# Designing a minibinder for a Pseudoalteromonas N-acetyltransferase domain-containing protein

The binder covers a target surface made mostly of helices and loops, where hydrophobic side chains lie among polar and charged groups. The target is an N-acetyltransferase domain-containing protein from Pseudoalteromonas, and the 85-residue minibinder meets it with three strands and nearby loops. Every structure and outcome here is computed rather than measured.

Target sequence: MDKVIASTSRLIIRQMKEDDNAFVLAHFNEPLFIKNIADKKIYNLEDAQQFLIDGPMKSYQKNGFGMFLILLKDSNIPIGSCGLFKRDNTDDIDLGYALMSQYHKQGYLQEAAKAVLDYAKNELKLTRILGYTAKDNINSVNVLNKLGFSMQGESKLVGYDTPSVKFSLEL

Starting binder: MDDDLSGLSVEEILAAVRERLDRAGGAPATLIYKISGDEEDVAELKEKLASVLSARNKSSGLRYEFIINRRGDNEYFIYFFRRPA

The two are predicted to dock like this:
Amino acid sequence: MDKVIASTSRLIIRQMKEDDNAFVLAHFNEPLFIKNIADKKIYNLEDAQQFLIDGPMKSYQKNGFGMFLILLKDSNIPIGSCGLFKRDNTDDIDLGYALMSQYHKQGYLQEAAKAVLDYAKNELKLTRILGYTAKDNINSVNVLNKLGFSMQGESKLVGYDTPSVKFSLEL
Amino acid sequence: MDDDLSGLSVEEILAAVRERLDRAGGAPATLIYKISGDEEDVAELKEKLASVLSARNKSSGLRYEFIINRRGDNEYFIYFFRRPA
């Protein structure tokens, strides 16, 4: 059975599972995903499946959260990802997200992120969430601002080549 | 919507895909479609889509690929995506 973490007027947000590998392959090869987030070097369905097993699925077991899948409620079409990510060696947890470009500018990312933050507050009892984005990723900066995050300055994340702008939100 | 092509024939799905690829020109983002059909219809669609994309990749120099992923009885998603150079 699917592990649904939130349901909104238009979206279902759930834990990822192994057979989401086709979506992961397509999503992680989007030019904007690679530019703004990372090249995860996912070249085929087997790479995508292994990523799911070693990444999100292990994170759910270890932390109770991780990268979640965003689906349109009516069609069950996957449109992006949104989740909570724990940094090693700290208590810091950050919000991460990306939509397939064909679903931009329809309010879906804001809607999904609000639902994930509500889950973080009410179910996970978290009190503070961080956000990182590239300075020139205007859509992401706008999403964080609209969600009520406060800009904290520049920061360098492990595993990312370019400096990020750091935001924080008190839940 | 344009993303849900359930109920369309193989030829109607091909026409819809061709139209979207034509509108996108040379640098479209990833595309996702929901379709319905039995295994025989999907096999036919896969063969014809491969031919369409092969021709466009040769003429445009882009490396578009697609995957058809089964989601339930007679329910599939088609993902179109561009490989990085």
């Amino acid at each position: 059975m699917d592990k649904v973490i939130a349901s909104t007027s238009r979206l279902i947000i759930r834990q990822m599972k192994e057979d989401d590998n086709a979506f992961v392959l397509a999503h992680f090869n989007e030019p904007l995903f690679i530019k703004n987030i990372a090249d995860k070097k996912i070249y085929n369905l087997e790479d995508a499946q292994q990523f799911l097993i070693d990444g999100p699925m292990k994170s759910y077991q270890k932390n109770g959260f991780g990268m979640f899948l965003i689906l349109l409620k009516d069609s069950n079409i996957p449109i992006g990802s949104c989740g909570l990510f724990k940094r090693d060696n700290t208590d810091d947890i950050d919000l991460g997200y990306a939509l397939m470009s064909q679903y931009h500018k329809q309010g879906y990312l804001q809607e999904a992120a609000k639902a994930v933050l509500d889950y973080a507050k009410n179910e996970l009892k978290l009190t503070r969430i961080l956000g990182y984005t590239a300075k020139d990723n205007i859509n992401s900066v706008n999403v964080l601002n609209k969600l009520g995050f406060s800009m904290q300055g520049e920061s360098k994340l492990v595993g990312y080549d370019t400096p990020s702008v750091k935001f924080s939100l008190e839940l | 919507m344009d993303d849900d092509l359930s109920g369309l024939s193989v030829e109607e799905i091909l026409a819809a895909v061709r139209e979207r690829l034509d509108r996108a020109g040379g640098a479209p983002a990833t595309l996702i479609y929901k379709i319905s059909g039995d295994e025989e219809d999907v096999a036919e669609l896969k063969e014809k889509l491969a031919s369409v994309l092969s021709a466009r990749n040769k003429s445009s120099g882009l490396r578009y690929e697609f995957i058809i992923n089964r989601r339930g009885d007679n329910e599939y998603f088609i993902y179109f995506f561009r490989r990085p150079a």

Each mutant is made from, and compared with, the parent sequence, meaning the best design so far. Edited residues always belong to the binder.

## 1. Position 34

Changing lysine 34 to tyrosine is strongly disfavored by the calculation. Lys34, on strand 1, lies against target Ser75 and Ile77 and hydrogen-bonds to the Ser75 backbone. The mutant cannot be placed reliably, perhaps because a rigid ring cannot reproduce that bond.

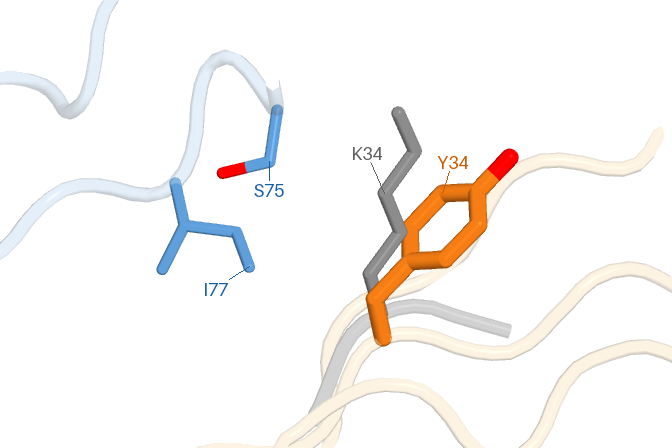
Lysine 34 (gray) to tyrosine (orange), with target Ser75 and Ile77 in blue. Dashes in these pictures mark polar contacts in a single prediction; the description keeps to bonds found in a majority of the models.

## 2. Positions 3, 67 and 79

With aspartate 3 to methionine, isoleucine 67 to tyrosine and tyrosine 79 to arginine, the modelled interface deteriorates. In the parent sequence, loop residue Asp3 hydrogen-bonds to target Tyr103, Ile67 on strand 2 touches target Leu25 and Leu45, and Tyr79 on strand 3 covers a hydrophobic patch. The mutant's placement is uncertain, and no single edit can be blamed.

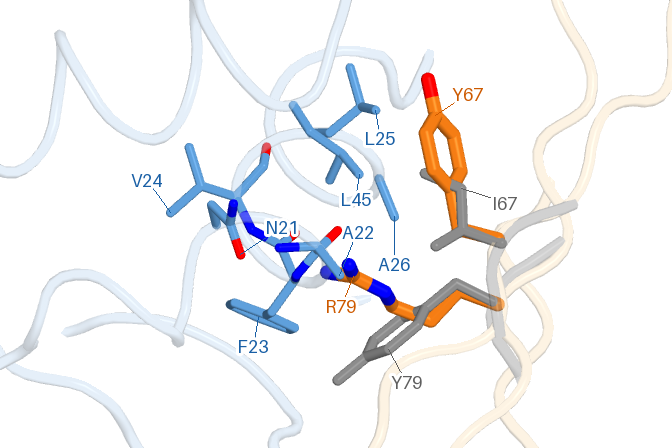
Tyrosine 79 to arginine and isoleucine 67 to tyrosine, overlaid on the parent pose near target Phe23, Leu25 and Leu45.

## 3. Positions 31, 69 and 83

Together, leucine 31 to glutamate, asparagine 69 to tyrosine and arginine 83 to tyrosine are predicted to destabilize the complex greatly. Leu31 on strand 1 grazes target Gln102, Asn69 on strand 2 meets target Ala22, and loop residue Arg83 hydrogen-bonds to the backbone of target Tyr43. No dependable model shows what replaces these contacts.

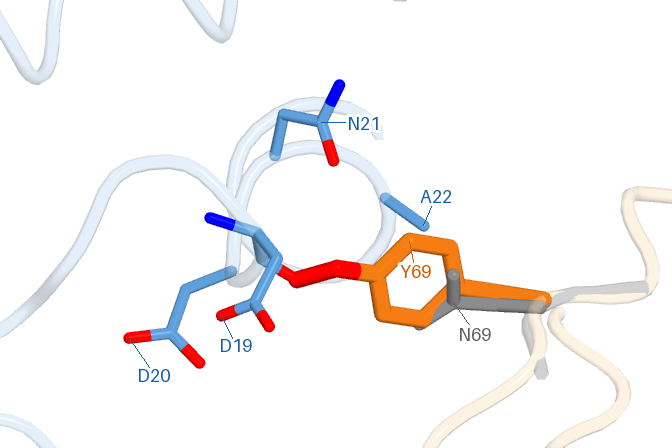
Asparagine 69 to tyrosine, with target Asp19 through Ala22.

## 4. Position 67

Changing isoleucine 67 to tryptophan makes the modelled interface deteriorate sharply. The binding arrangement becomes uncertain. The indole may be too bulky for the place isoleucine occupies against target Leu25 and Leu45.

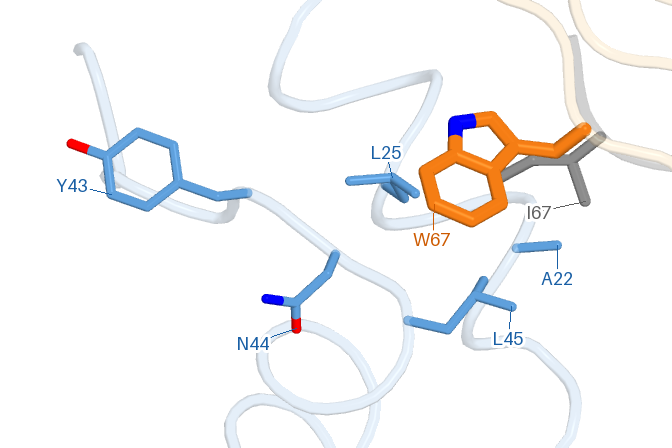
Isoleucine 67 to tryptophan, near target Leu25 and Leu45.

## 5. Position 77

Phenylalanine 77 to threonine is heavily disfavored by the calculation. Phe77, on strand 3, rests on target Asn76, Ile77 and Pro78. A small polar side chain probably cannot cover this loop, though the mutant yields no trustworthy pose to check.

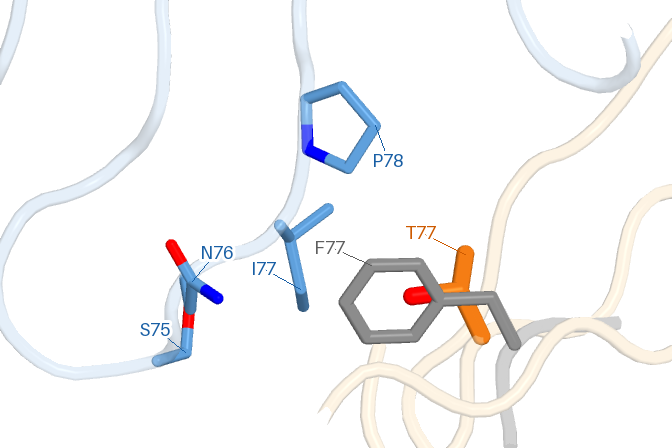
Phenylalanine 77 to threonine, with target Ser75 through Pro78.

## 6. Position 83

Arginine 83 to serine is predicted to stabilize the complex. The hydrogen bond to the backbone of target Tyr43 disappears and serine finds no lasting partner, so the contacts do not explain the gain. This mutant becomes the parent sequence.

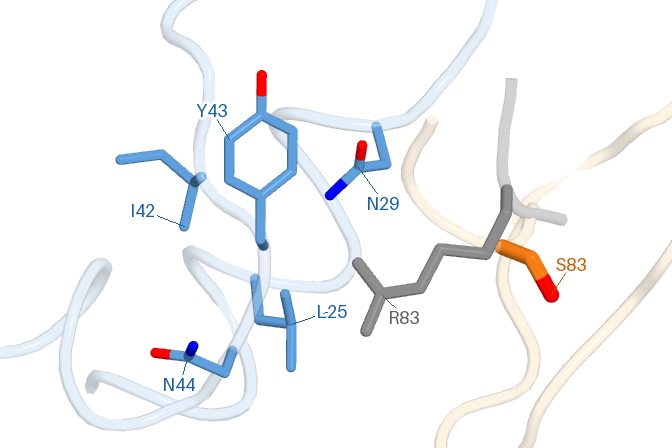
Arginine 83 to serine, near target Asn29 and Tyr43.

## 7. Position 31

On changing leucine 31 to phenylalanine, the modelled interface deteriorates. In this parent Leu31 sits against target Gln102, which the ring only brushes. Binder Ile32 also loses its backbone hydrogen bond to Gln102, and binder Thr30 its contact with target Met100, suggesting that the ring disturbs its neighbors.

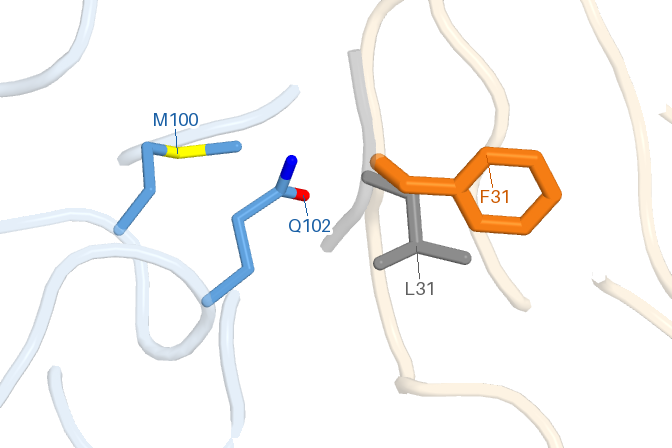
Leucine 31 to phenylalanine, with target Met100 and Gln102.

## 8. Positions 3, 32 and 69

With aspartate 3 to asparagine, isoleucine 32 to valine and asparagine 69 to glutamine, the modelled interface improves greatly. Asn3 hydrogen-bonds to target Gln102 instead of Tyr103. Val32, on strand 1, keeps target Ile77 and Met100 but gives up Pro78 and the backbone bond to Gln102. The longer Gln69 retains target Ala22 and adds hydrogen bonds to Asn21 and the Asp19 backbone. These bonds may help, but no edit is isolated. All three carry forward.

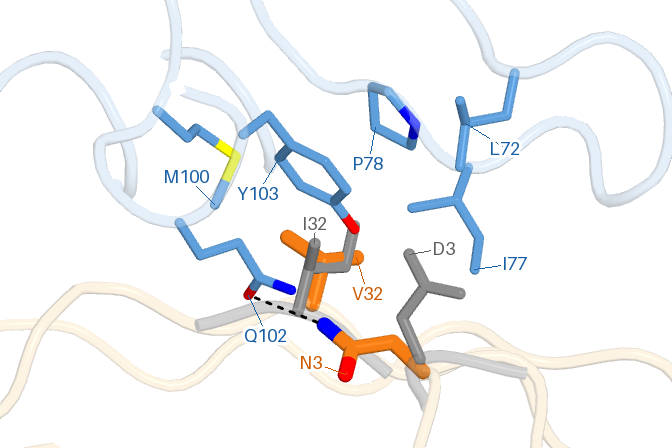
Isoleucine 32 to valine and aspartate 3 to asparagine, near target Ile77, Met100, Gln102 and Tyr103.

## 9. Positions 32, 34 and 79

Combining valine 32 to threonine, lysine 34 to phenylalanine and tyrosine 79 to arginine is strongly disfavored by the calculation. Two hydrophobic contacts receive more polar side chains, and the amine that can bond to target Ser75 goes. Any of these could account for the lack of a convincing pose.

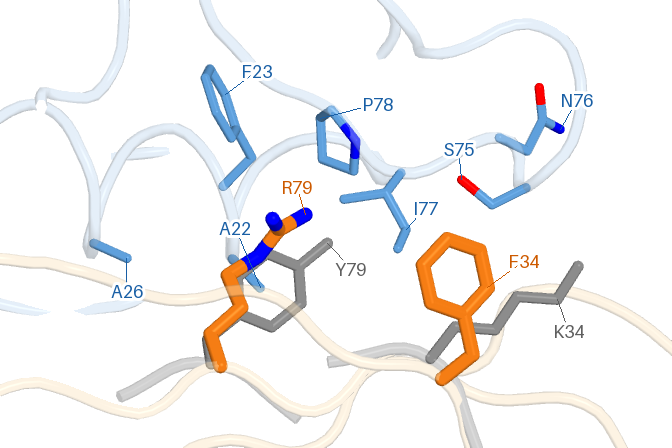
Tyrosine 79 to arginine and lysine 34 to phenylalanine, overlaid on the parent pose near target Phe23, Ser75 and Ile77.

## 10. Position 79

Alone, tyrosine 79 to arginine is predicted to destabilize the complex severely. The ring covers target Ala22, Phe23 and Ala26, a nonpolar patch that presumably offers little to offset burying a charge. The mutant's position is unresolved.

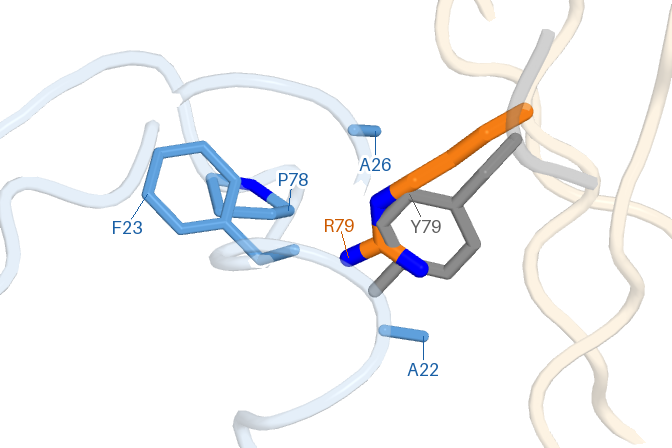
Tyrosine 79 to arginine, overlaid on the parent pose near target Ala22, Phe23 and Ala26.

## 11. Position 71

Arginine 71 to phenylalanine is about neutral in the calculation. Arg71, on strand 2, forms a salt bridge with target Asp19 and bonds to its backbone, but lies near the target's positive Arg14 and Lys17. Phenylalanine makes no persistent contact, so lost attraction and relieved repulsion may cancel. The parent sequence stays.

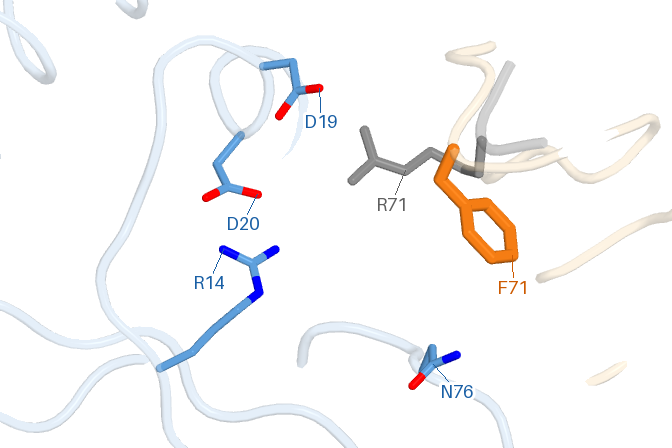
Arginine 71 to phenylalanine, near target Arg14, Asp19 and Asp20.

## 12. Position 82

With arginine 82 to phenylalanine, the modelled interface deteriorates badly. Arg82, on strand 3, only skims target Asn29, and phenylalanine holds no contact. The effect may be indirect: binder Lys34 loses target Ser75, while binder Leu31 and Val32 gain contacts with target Gln102.

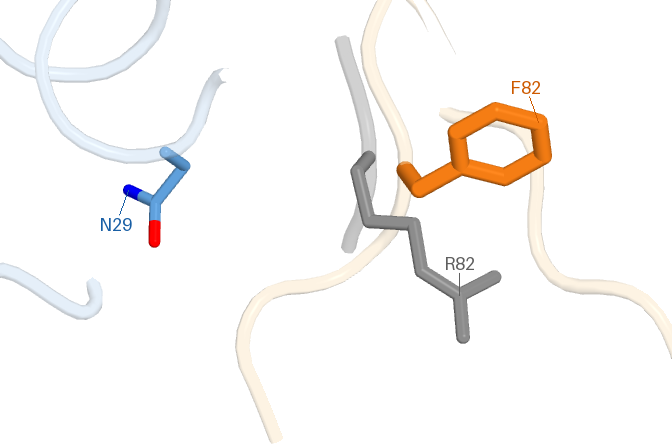
Arginine 82 to phenylalanine, with target Asn29.

## 13. Position 31

Leucine 31 to arginine is favored by the calculation. Leu31 now only grazes target Met100 and Gln102, whereas arginine settles against Gln102. A long, flexible, polar side chain plausibly suits this amide, although binder Thr30 loses a hydrogen bond to the backbone of target Ala26. The edit joins the parent sequence.

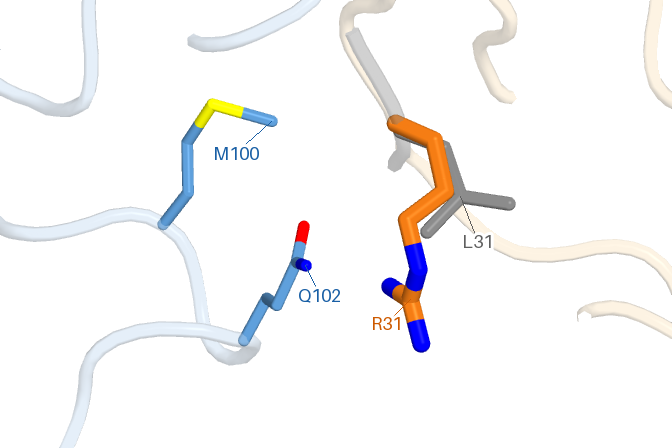
Leucine 31 to arginine, with target Met100 and Gln102.

## 14. Position 79

In the new parent sequence, tyrosine 79 to arginine is again predicted to destabilize the complex greatly. No reliable pose emerges, so Arg31 apparently cannot compensate for removing the ring from target Ala22, Phe23 and Ala26.

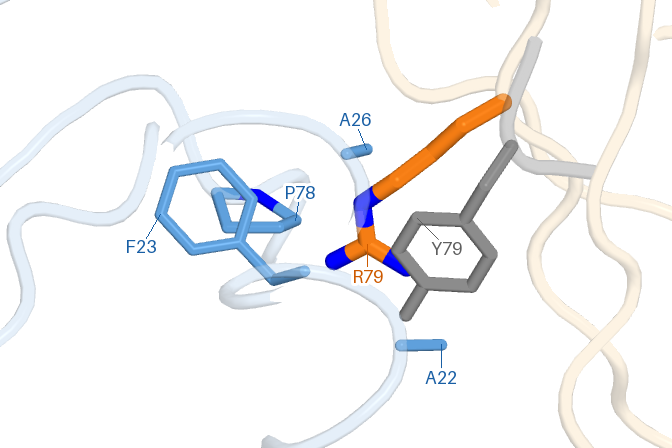
Tyrosine 79 to arginine, superposed on the parent pose beside target Ala22, Phe23 and Ala26.

## 15. Position 84

Proline 84 to lysine leaves predicted stability essentially unchanged. Both residues touch target Asn29 and Tyr43 from a loop, and lysine adds a salt bridge to target Asp39. Such bridges often yield little when water competes for the charges. The edit is not kept.

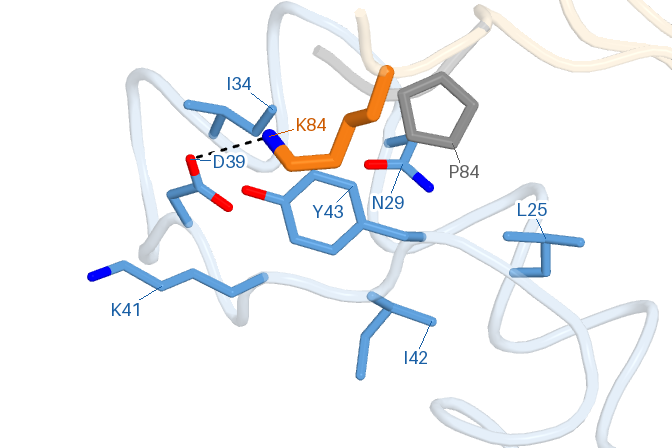
Proline 84 to lysine, near target Asn29, Asp39 and Tyr43.

## 16. Position 71

Arginine 71 to alanine is neither favored nor disfavored by the calculation. Salt bridges to target Asp19 and Asp20 vanish, as does binder Gln69's bond to the Asp19 backbone, but so does the like-charge encounter with target Arg14. Again the effects may balance, and Arg71 stays.

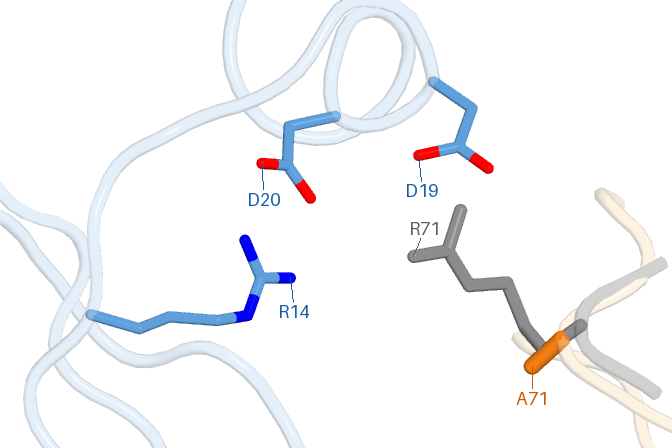
Arginine 71 to alanine, with target Arg14, Asp19 and Asp20.

## 17. Positions 34, 67 and 77

With lysine 34 to tyrosine, isoleucine 67 to alanine and phenylalanine 77 to tyrosine, the modelled interface deteriorates steeply. The original residues contact target Leu45 and the loop from Ser75 to Pro78, while the mutant has no credible placement. Tyr34 is already disfavored alone and may suffice to explain this.

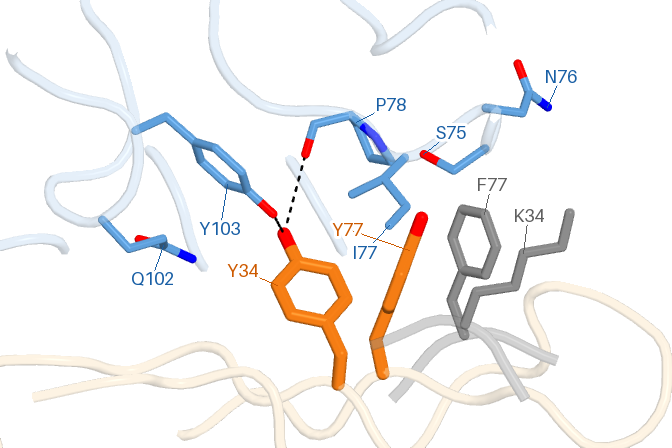
Phenylalanine 77 to tyrosine and lysine 34 to tyrosine, near target Ser75 through Pro78.

## 18. Positions 31, 54 and 71

Arginine 31 to alanine, serine 54 to alanine and arginine 71 to alanine are together strongly disfavored by the calculation. Ala31 scarcely reaches target Gln102, Ala71 loses the salt bridges, and position 54, on helix 2, makes no lasting target contact either way. Since Ala71 alone is neutral, losing Arg31 is a likely but unproven cause.

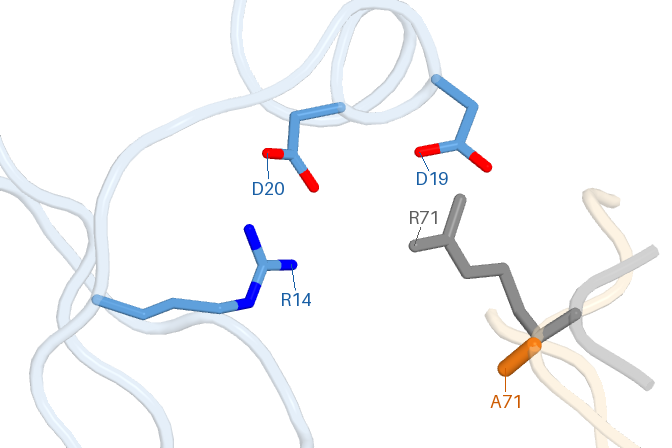
Arginine 71 to alanine, beside target Arg14, Asp19 and Asp20.

## What this target wants from a binder

The best design is mutant 13, which the calculation strongly favors over the start. It carries Asn3, Arg31, Val32, Gln69 and Ser83.

Final binder: MDNDLSGLSVEEILAAVRERLDRAGGAPATRVYKISGDEEDVAELKEKLASVLSARNKSSGLRYEFIIQRRGDNEYFIYFFRSPA

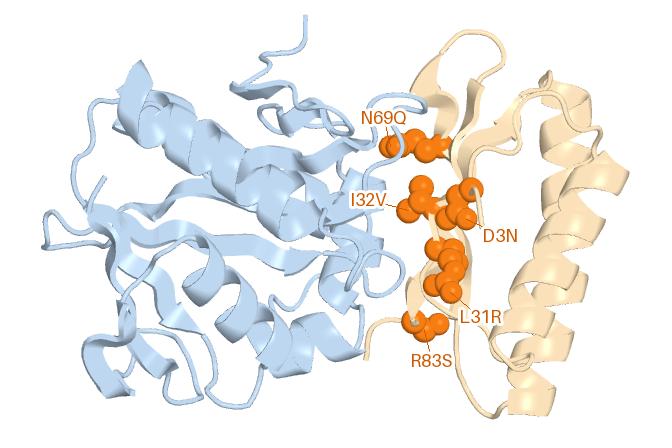
The final complex, with the target pale blue, the binder pale orange and side chains that differ from the start as orange spheres.

The predictions favor a hydrophobic center. Aromatic binder residues cover it: Phe77 on target Asn76 to Pro78, Tyr79 on target Ala22, Phe23 and Ala26, and the unedited Phe81 on target Leu25 and Ala26. Modest aliphatic side chains complete it, with Val32 on target Ile77, Pro78 and Met100, and Ile67 on target Leu45.

Around that center, they favor polar binder side chains that reach their partners: Lys34 to target Ser75, Gln69 to target Asp19 and Asn21, Asn3 to target Gln102 and Tyr103, and Arg31 to target Gln102. Asn3, Val32 and Gln69 are supported only as a group. Serine is preferred to arginine at binder position 83, while positions 71 and 84 tolerate the replacements tried.

The predictions argue against arginine at binder position 79, threonine at 77, tryptophan at 67, tyrosine at 34, and phenylalanine at 31 or 82.